Biochemist: The target is a VOC domain-containing protein: MFYKSRVMLYAEDVLKISQFFIEQLGAETVETIELPQGDHSIVLRLSKEFELAIFPKAFVQRFSPEVLGPPPSIIFFTKEFEALYEKIETAGEMIENNGLLTFNFSDPEGNYFVIGKAGNL

The starting antibody Fv, numbered sequentially along each chain, is: VH: EVQLVQSGAEVKKPGASVKVSCKASGYTFTRHFMHWVRQAPGQGLEWIGYIKTANGKPTYRRKFQGRVTMTADTSTSTVYMELSSLRSEDTAVYYCARADGKYILSGFAYWGQGTLVTVSS VL: DVQVTQSPSSLSASVGDRVTITCRSSQSVSRYSISSGLSWYLHKPGKAPQLLIYEISNRASGVPDRFSGSGSGTDFTLTISSLQPEDFATYYCQQEYDERSTFGQGTKVEIK

Structural biologist: Every structure and outcome here is a prediction, and none rests on measurement.

Biochemist: What does heavy K52D do in the first trial?

Structural biologist: It is predicted to weaken binding. In CDR-H2, heavy Lys52 donates hydrogen bonds to the backbone of target Glu89 and Ala91. With aspartate, no reliable pose emerges. A short, negative side chain presumably cannot replace an amine facing carbonyl oxygens.

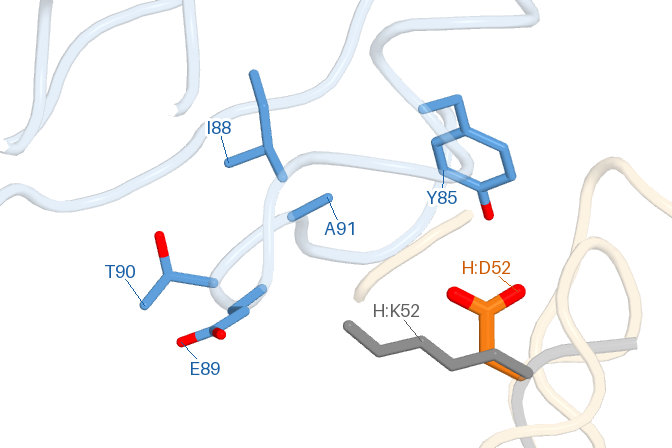
Heavy K52D is overlaid on the earlier pose near target Glu89 and Ala91, with the old side chain gray, the new one orange and target residues blue. Throughout, dashed lines are the polar contacts of just the one model drawn; the text counts only contacts that most of the models share.

Biochemist: And heavy H32L, in CDR-H1?

Structural biologist: The modelled interface improves, making this the current lead. Histidine only grazes target Met94, whereas leucine rests against target Glu93. Heavy Arg31 gains a main-chain hydrogen bond with target Met94 and no longer sits near the like-charged target Lys117, although heavy Gly101 loses its bond to target Glu96. Leucine may seat the loop better.

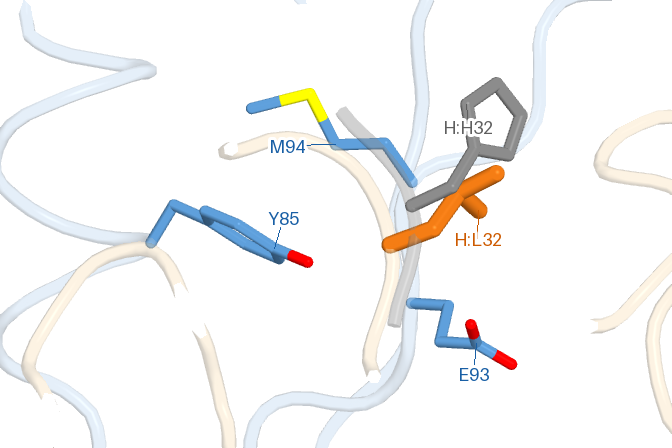
Heavy H32L is shown with target Glu93 and Met94.

Biochemist: How does heavy N55Y fare?

Structural biologist: The calculation strongly disfavors it. Heavy Asn55 lies against target Glu86 and hydrogen-bonds to its backbone. The tyrosine variant cannot be placed with confidence; its ring may be too bulky beside this helix.

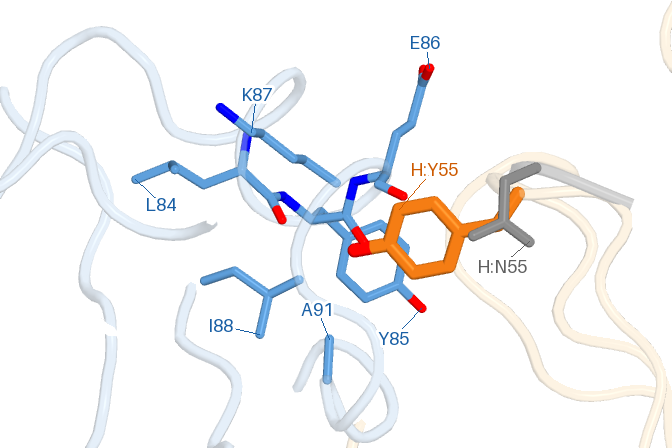
Heavy N55Y is overlaid on the earlier pose near target Tyr85 and Glu86.

Biochemist: What about heavy I104R, in CDR-H3?

Structural biologist: It is predicted to boost binding and is carried forward. Isoleucine contacts target Ile95, while arginine lies against target Asn104, perhaps suiting that more polar spot. Light Asp98 adds packing with target Tyr112, and light Glu99 meets target Gly92 and bonds to the backbone of target Glu93. Heavy Arg31 loses its main-chain bond to target Met94.

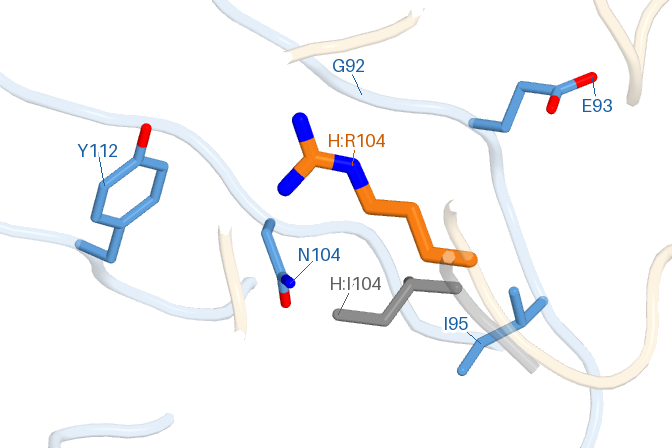
Heavy I104R appears with target Ile95, Asn104 and Tyr112.

Biochemist: What comes of heavy A54R+L105N?

Structural biologist: The pair is favored by the calculation, and both join the current lead. Like alanine, heavy Arg54 touches target Tyr85, but it also hydrogen-bonds to the backbone of target Tyr85, Ile88, Glu89 and Ala91. Its guanidinium plausibly suits the carbonyls exposed where a helix ends. Heavy Thr30 bonds to target Tyr85, heavy Lys57 forms a salt bridge with target Glu89, and heavy Arg31 regains its bond to target Met94 while leaving target Leu101. Heavy Asn55 lets go of target Glu86. Heavy position 105 makes no lasting contact either way, but this trial cannot separate the mutations.

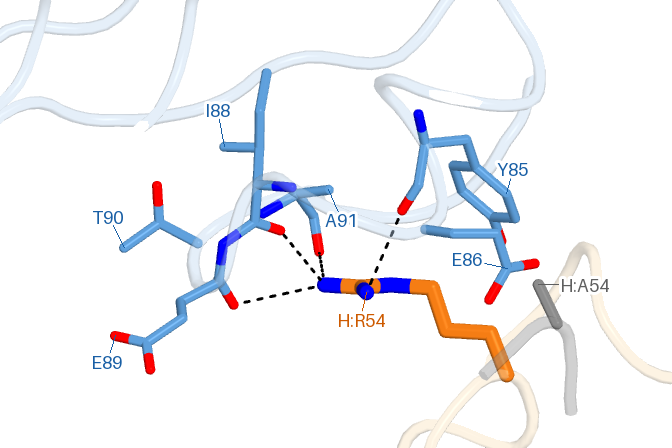
Heavy A54R is shown with target Tyr85, Ile88, Glu89 and Ala91.

Biochemist: What happens with heavy R54N?

Structural biologist: The modelled interface deteriorates sharply. Asparagine still touches target Tyr85 but makes none of arginine's backbone bonds, probably for lack of reach. The heavy Thr30 bond and heavy Lys57 salt bridge also go, and heavy Arg104 shifts a hydrogen bond from target Thr102 to target Asn104.

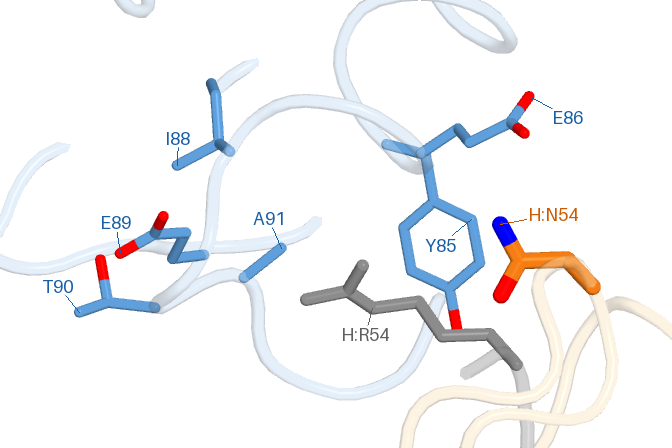
Heavy R54N appears beside target Tyr85, Glu89 and Ala91.

Biochemist: And heavy G101Q + light I34P?

Structural biologist: Predicted binding is essentially unchanged, so neither is kept. Heavy Gly101 bonds to target Glu96 again in the current lead, and glutamine preserves that link, which uses only main-chain atoms. In CDR-L1, proline leans on target Tyr112 as isoleucine does.

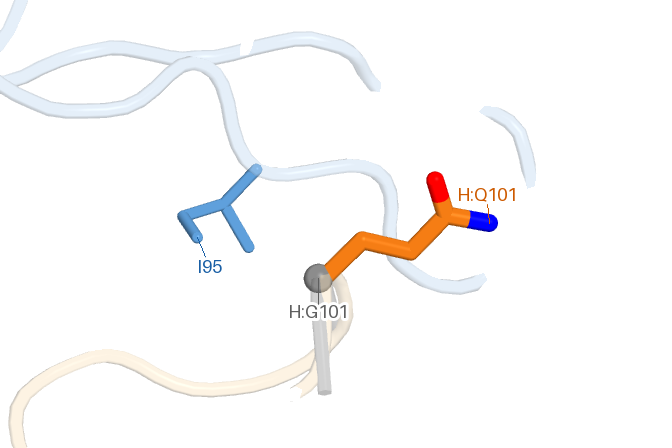
Heavy G101Q is shown near target Ile95.

Biochemist: What does heavy G101F do?

Structural biologist: It is predicted to diminish binding greatly. The main-chain bond survives, and phenylalanine adds packing against target Glu96. Light Ile34 reaches target Asn104, while heavy Arg104 loses contact with target Phe103. The rigid ring might disturb CDR-H3 where flexible glutamine does not, but the contacts hardly explain so large a loss.

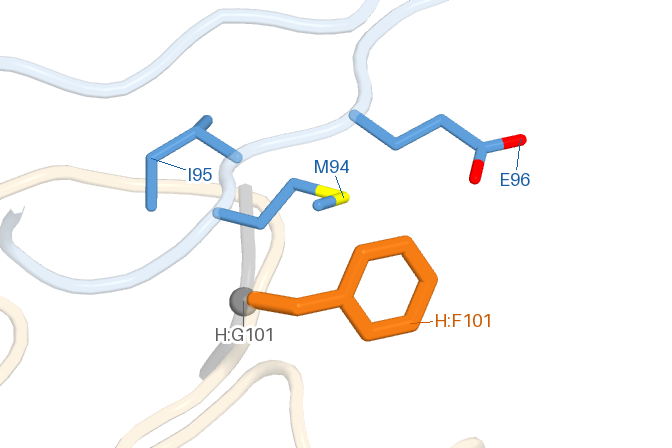
Heavy G101F appears with target Met94, Ile95 and Glu96.

Biochemist: How about heavy R31F+F33L?

Structural biologist: That combination is heavily disfavored by the calculation. Heavy Arg31 forms a salt bridge with target Glu96, lies against target Met94, and bonds through its backbone to target Tyr85 and Met94. Heavy Phe33 covers target Gly92 and Glu93, its backbone bonding to the latter. The variant has no dependable pose, and either mutation could be responsible.

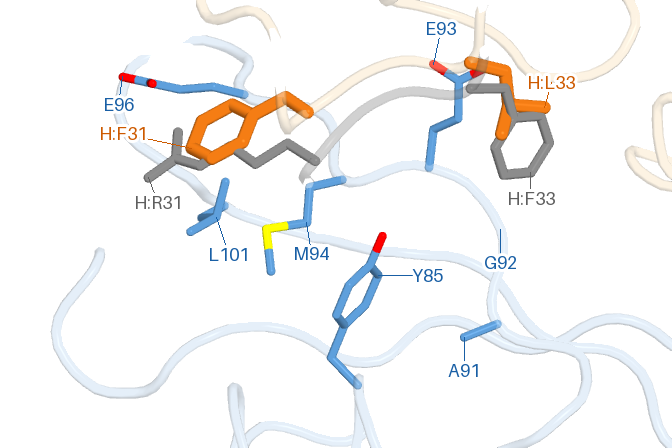
Heavy R31F+F33L is shown with target Gly92, Glu93, Met94 and Glu96.

Biochemist: And heavy F33K on its own?

Structural biologist: Binding is predicted to weaken greatly, again without a trustworthy pose. Target Gly92 leaves the backbone exposed, which likely suits a flat ring better than a flexible, charged chain, even with target Glu93 nearby.

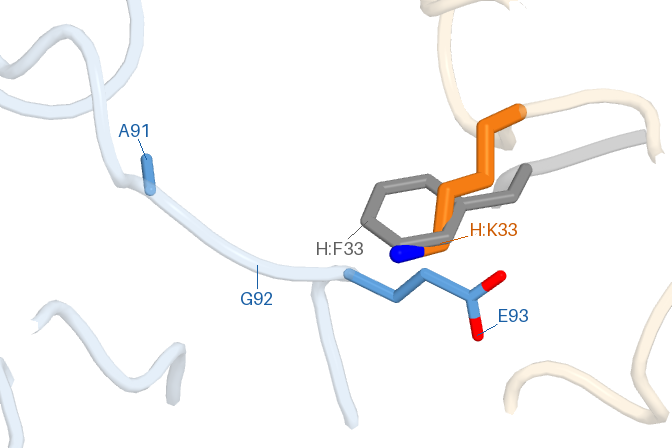
Heavy F33K appears beside target Ala91, Gly92 and Glu93.

Biochemist: What follows from heavy T28I+G101Q?

Structural biologist: The calculation finds little difference, and the current lead stays. Neither threonine nor isoleucine at heavy position 28 steadily engages the target, and glutamine again keeps the main-chain bond to target Glu96. Heavy Arg54 adds a bond to the backbone of target Glu86, without evident benefit.

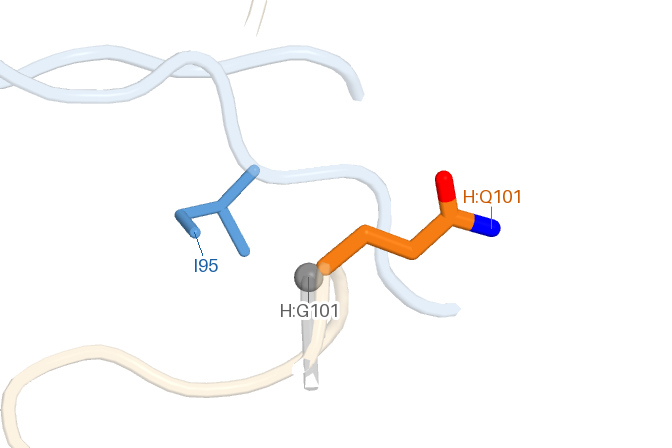
Heavy G101Q is drawn beside target Ile95.

Biochemist: How does heavy R104N fare?

Structural biologist: The modelled interface holds about level, so arginine stays. In the current lead, it rests against target Ile95 and Phe103 and hydrogen-bonds to target Thr102. Asparagine merely brushes target Ile95 and Asn104, while light Ile34 gains contact with the latter. Those arginine contacts therefore seem dispensable here.

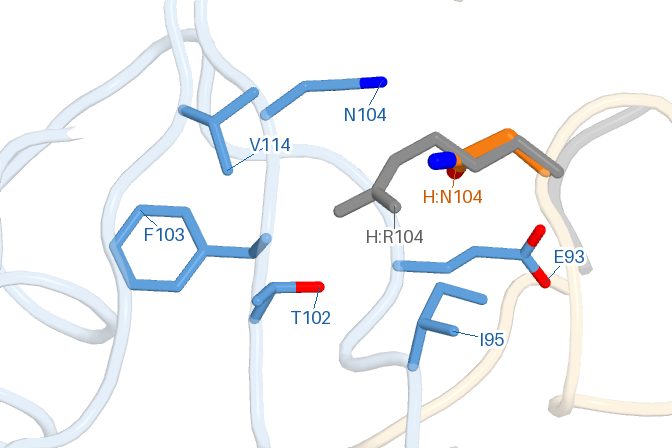
Heavy R104N is shown with target Ile95, Thr102, Phe103 and Asn104.

Biochemist: What about heavy R31S + light S35F?

Structural biologist: Together they are predicted to diminish binding. Heavy Ser31 keeps the contacts with target Met94 but lacks the salt bridge to target Glu96 and the bond to target Tyr85. Light Phe35 touches target Tyr112, as serine does. Heavy Arg54 trades target Ala91 for Glu86, and heavy Arg104 loses target Ile95 and Thr102. The missing salt bridge is a plausible cause, though neither mutation is isolated.

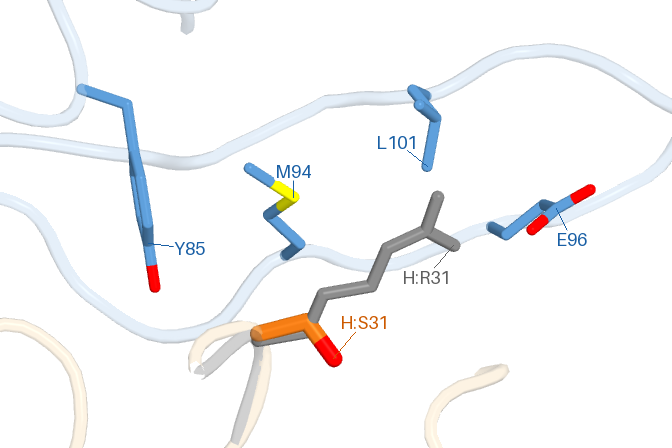
Heavy R31S appears with target Tyr85, Met94 and Glu96.

Biochemist: And heavy Y103L?

Structural biologist: Predicted binding hardly moves, and the mutation is not kept. Tyrosine only skims target Ile95 and Asn97, and leucine just the former, suggesting a peripheral position. Heavy Arg104 and light Ile34 gain contact with target Asn104, while heavy Lys57 loses its salt bridge.

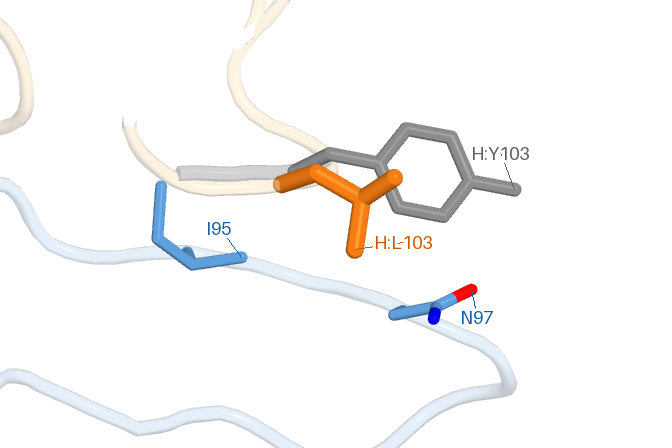
Heavy Y103L is shown near target Ile95 and Asn97.

Biochemist: What does heavy L32V do?

Structural biologist: It is disfavored by the calculation. Both side chains sit against target Glu93, so the contacts offer no explanation. The shorter, beta-branched valine may support the loop less well.

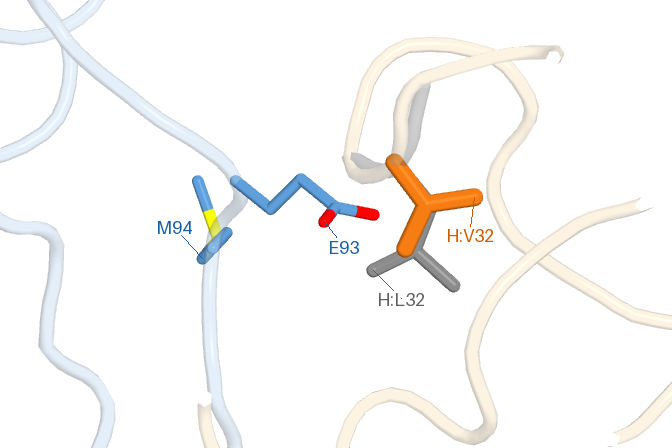
Heavy L32V appears beside target Glu93 and Met94.

Biochemist: How about heavy R54H?

Structural biologist: The modelled interface deteriorates. Histidine lies against target Tyr85 and Glu86 but makes none of arginine's backbone bonds. New packing, of heavy Arg31 with target Leu101 and of heavy Arg104 and light Ile34 with target Asn104, apparently fails to compensate. As with asparagine, arginine's reach and charge seem to be missed.

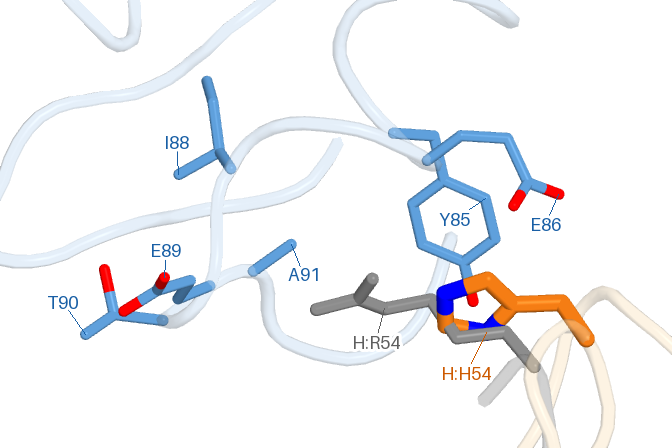
Heavy R54H is shown with target Tyr85, Glu86 and Glu89.

Biochemist: Which design comes out best overall?

Structural biologist: The one carrying heavy H32L+A54R+I104R+L105N. The calculation favors it greatly over the start, with moderate confidence in its interface. Its sequence is: VH: EVQLVQSGAEVKKPGASVKVSCKASGYTFTRLFMHWVRQAPGQGLEWIGYIKTRNGKPTYRRKFQGRVTMTADTSTSTVYMELSSLRSEDTAVYYCARADGKYRNSGFAYWGQGTLVTVSS VL: DVQVTQSPSSLSASVGDRVTITCRSSQSVSRYSISSGLSWYLHKPGKAPQLLIYEISNRASGVPDRFSGSGSGTDFTLTISSLQPEDFATYYCQQEYDERSTFGQGTKVEIK

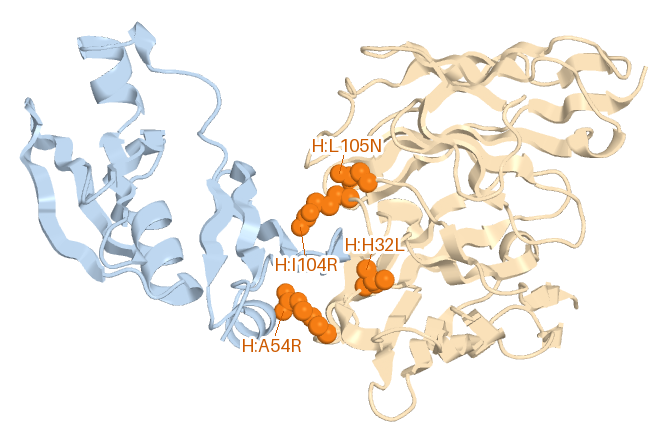
The final complex has the target in pale blue, the binder in pale orange and the side chains that differ from the start as orange spheres.

Biochemist: So what does this target want from a binder?

Structural biologist: The predictions favor long, positive hydrogen-bond donors, heavy Lys52 and Arg54, facing the target backbone from Tyr85 to Ala91. They also favor a ring at heavy position 33 over target Gly92 and Glu93, leucine at heavy position 32, and probably heavy Arg31 opposite target Glu96. Heavy position 101 contributes through its backbone and accepts glycine or glutamine. Heavy positions 103 and 104 allow some variation, while light Ile34, Ser35 and Asp98 surround target Tyr112.

On the heavy chain, the predictions argue against aspartate at 52, asparagine or histidine at 54, lysine at 33, valine at 32, and bulky rings at 55 or 101.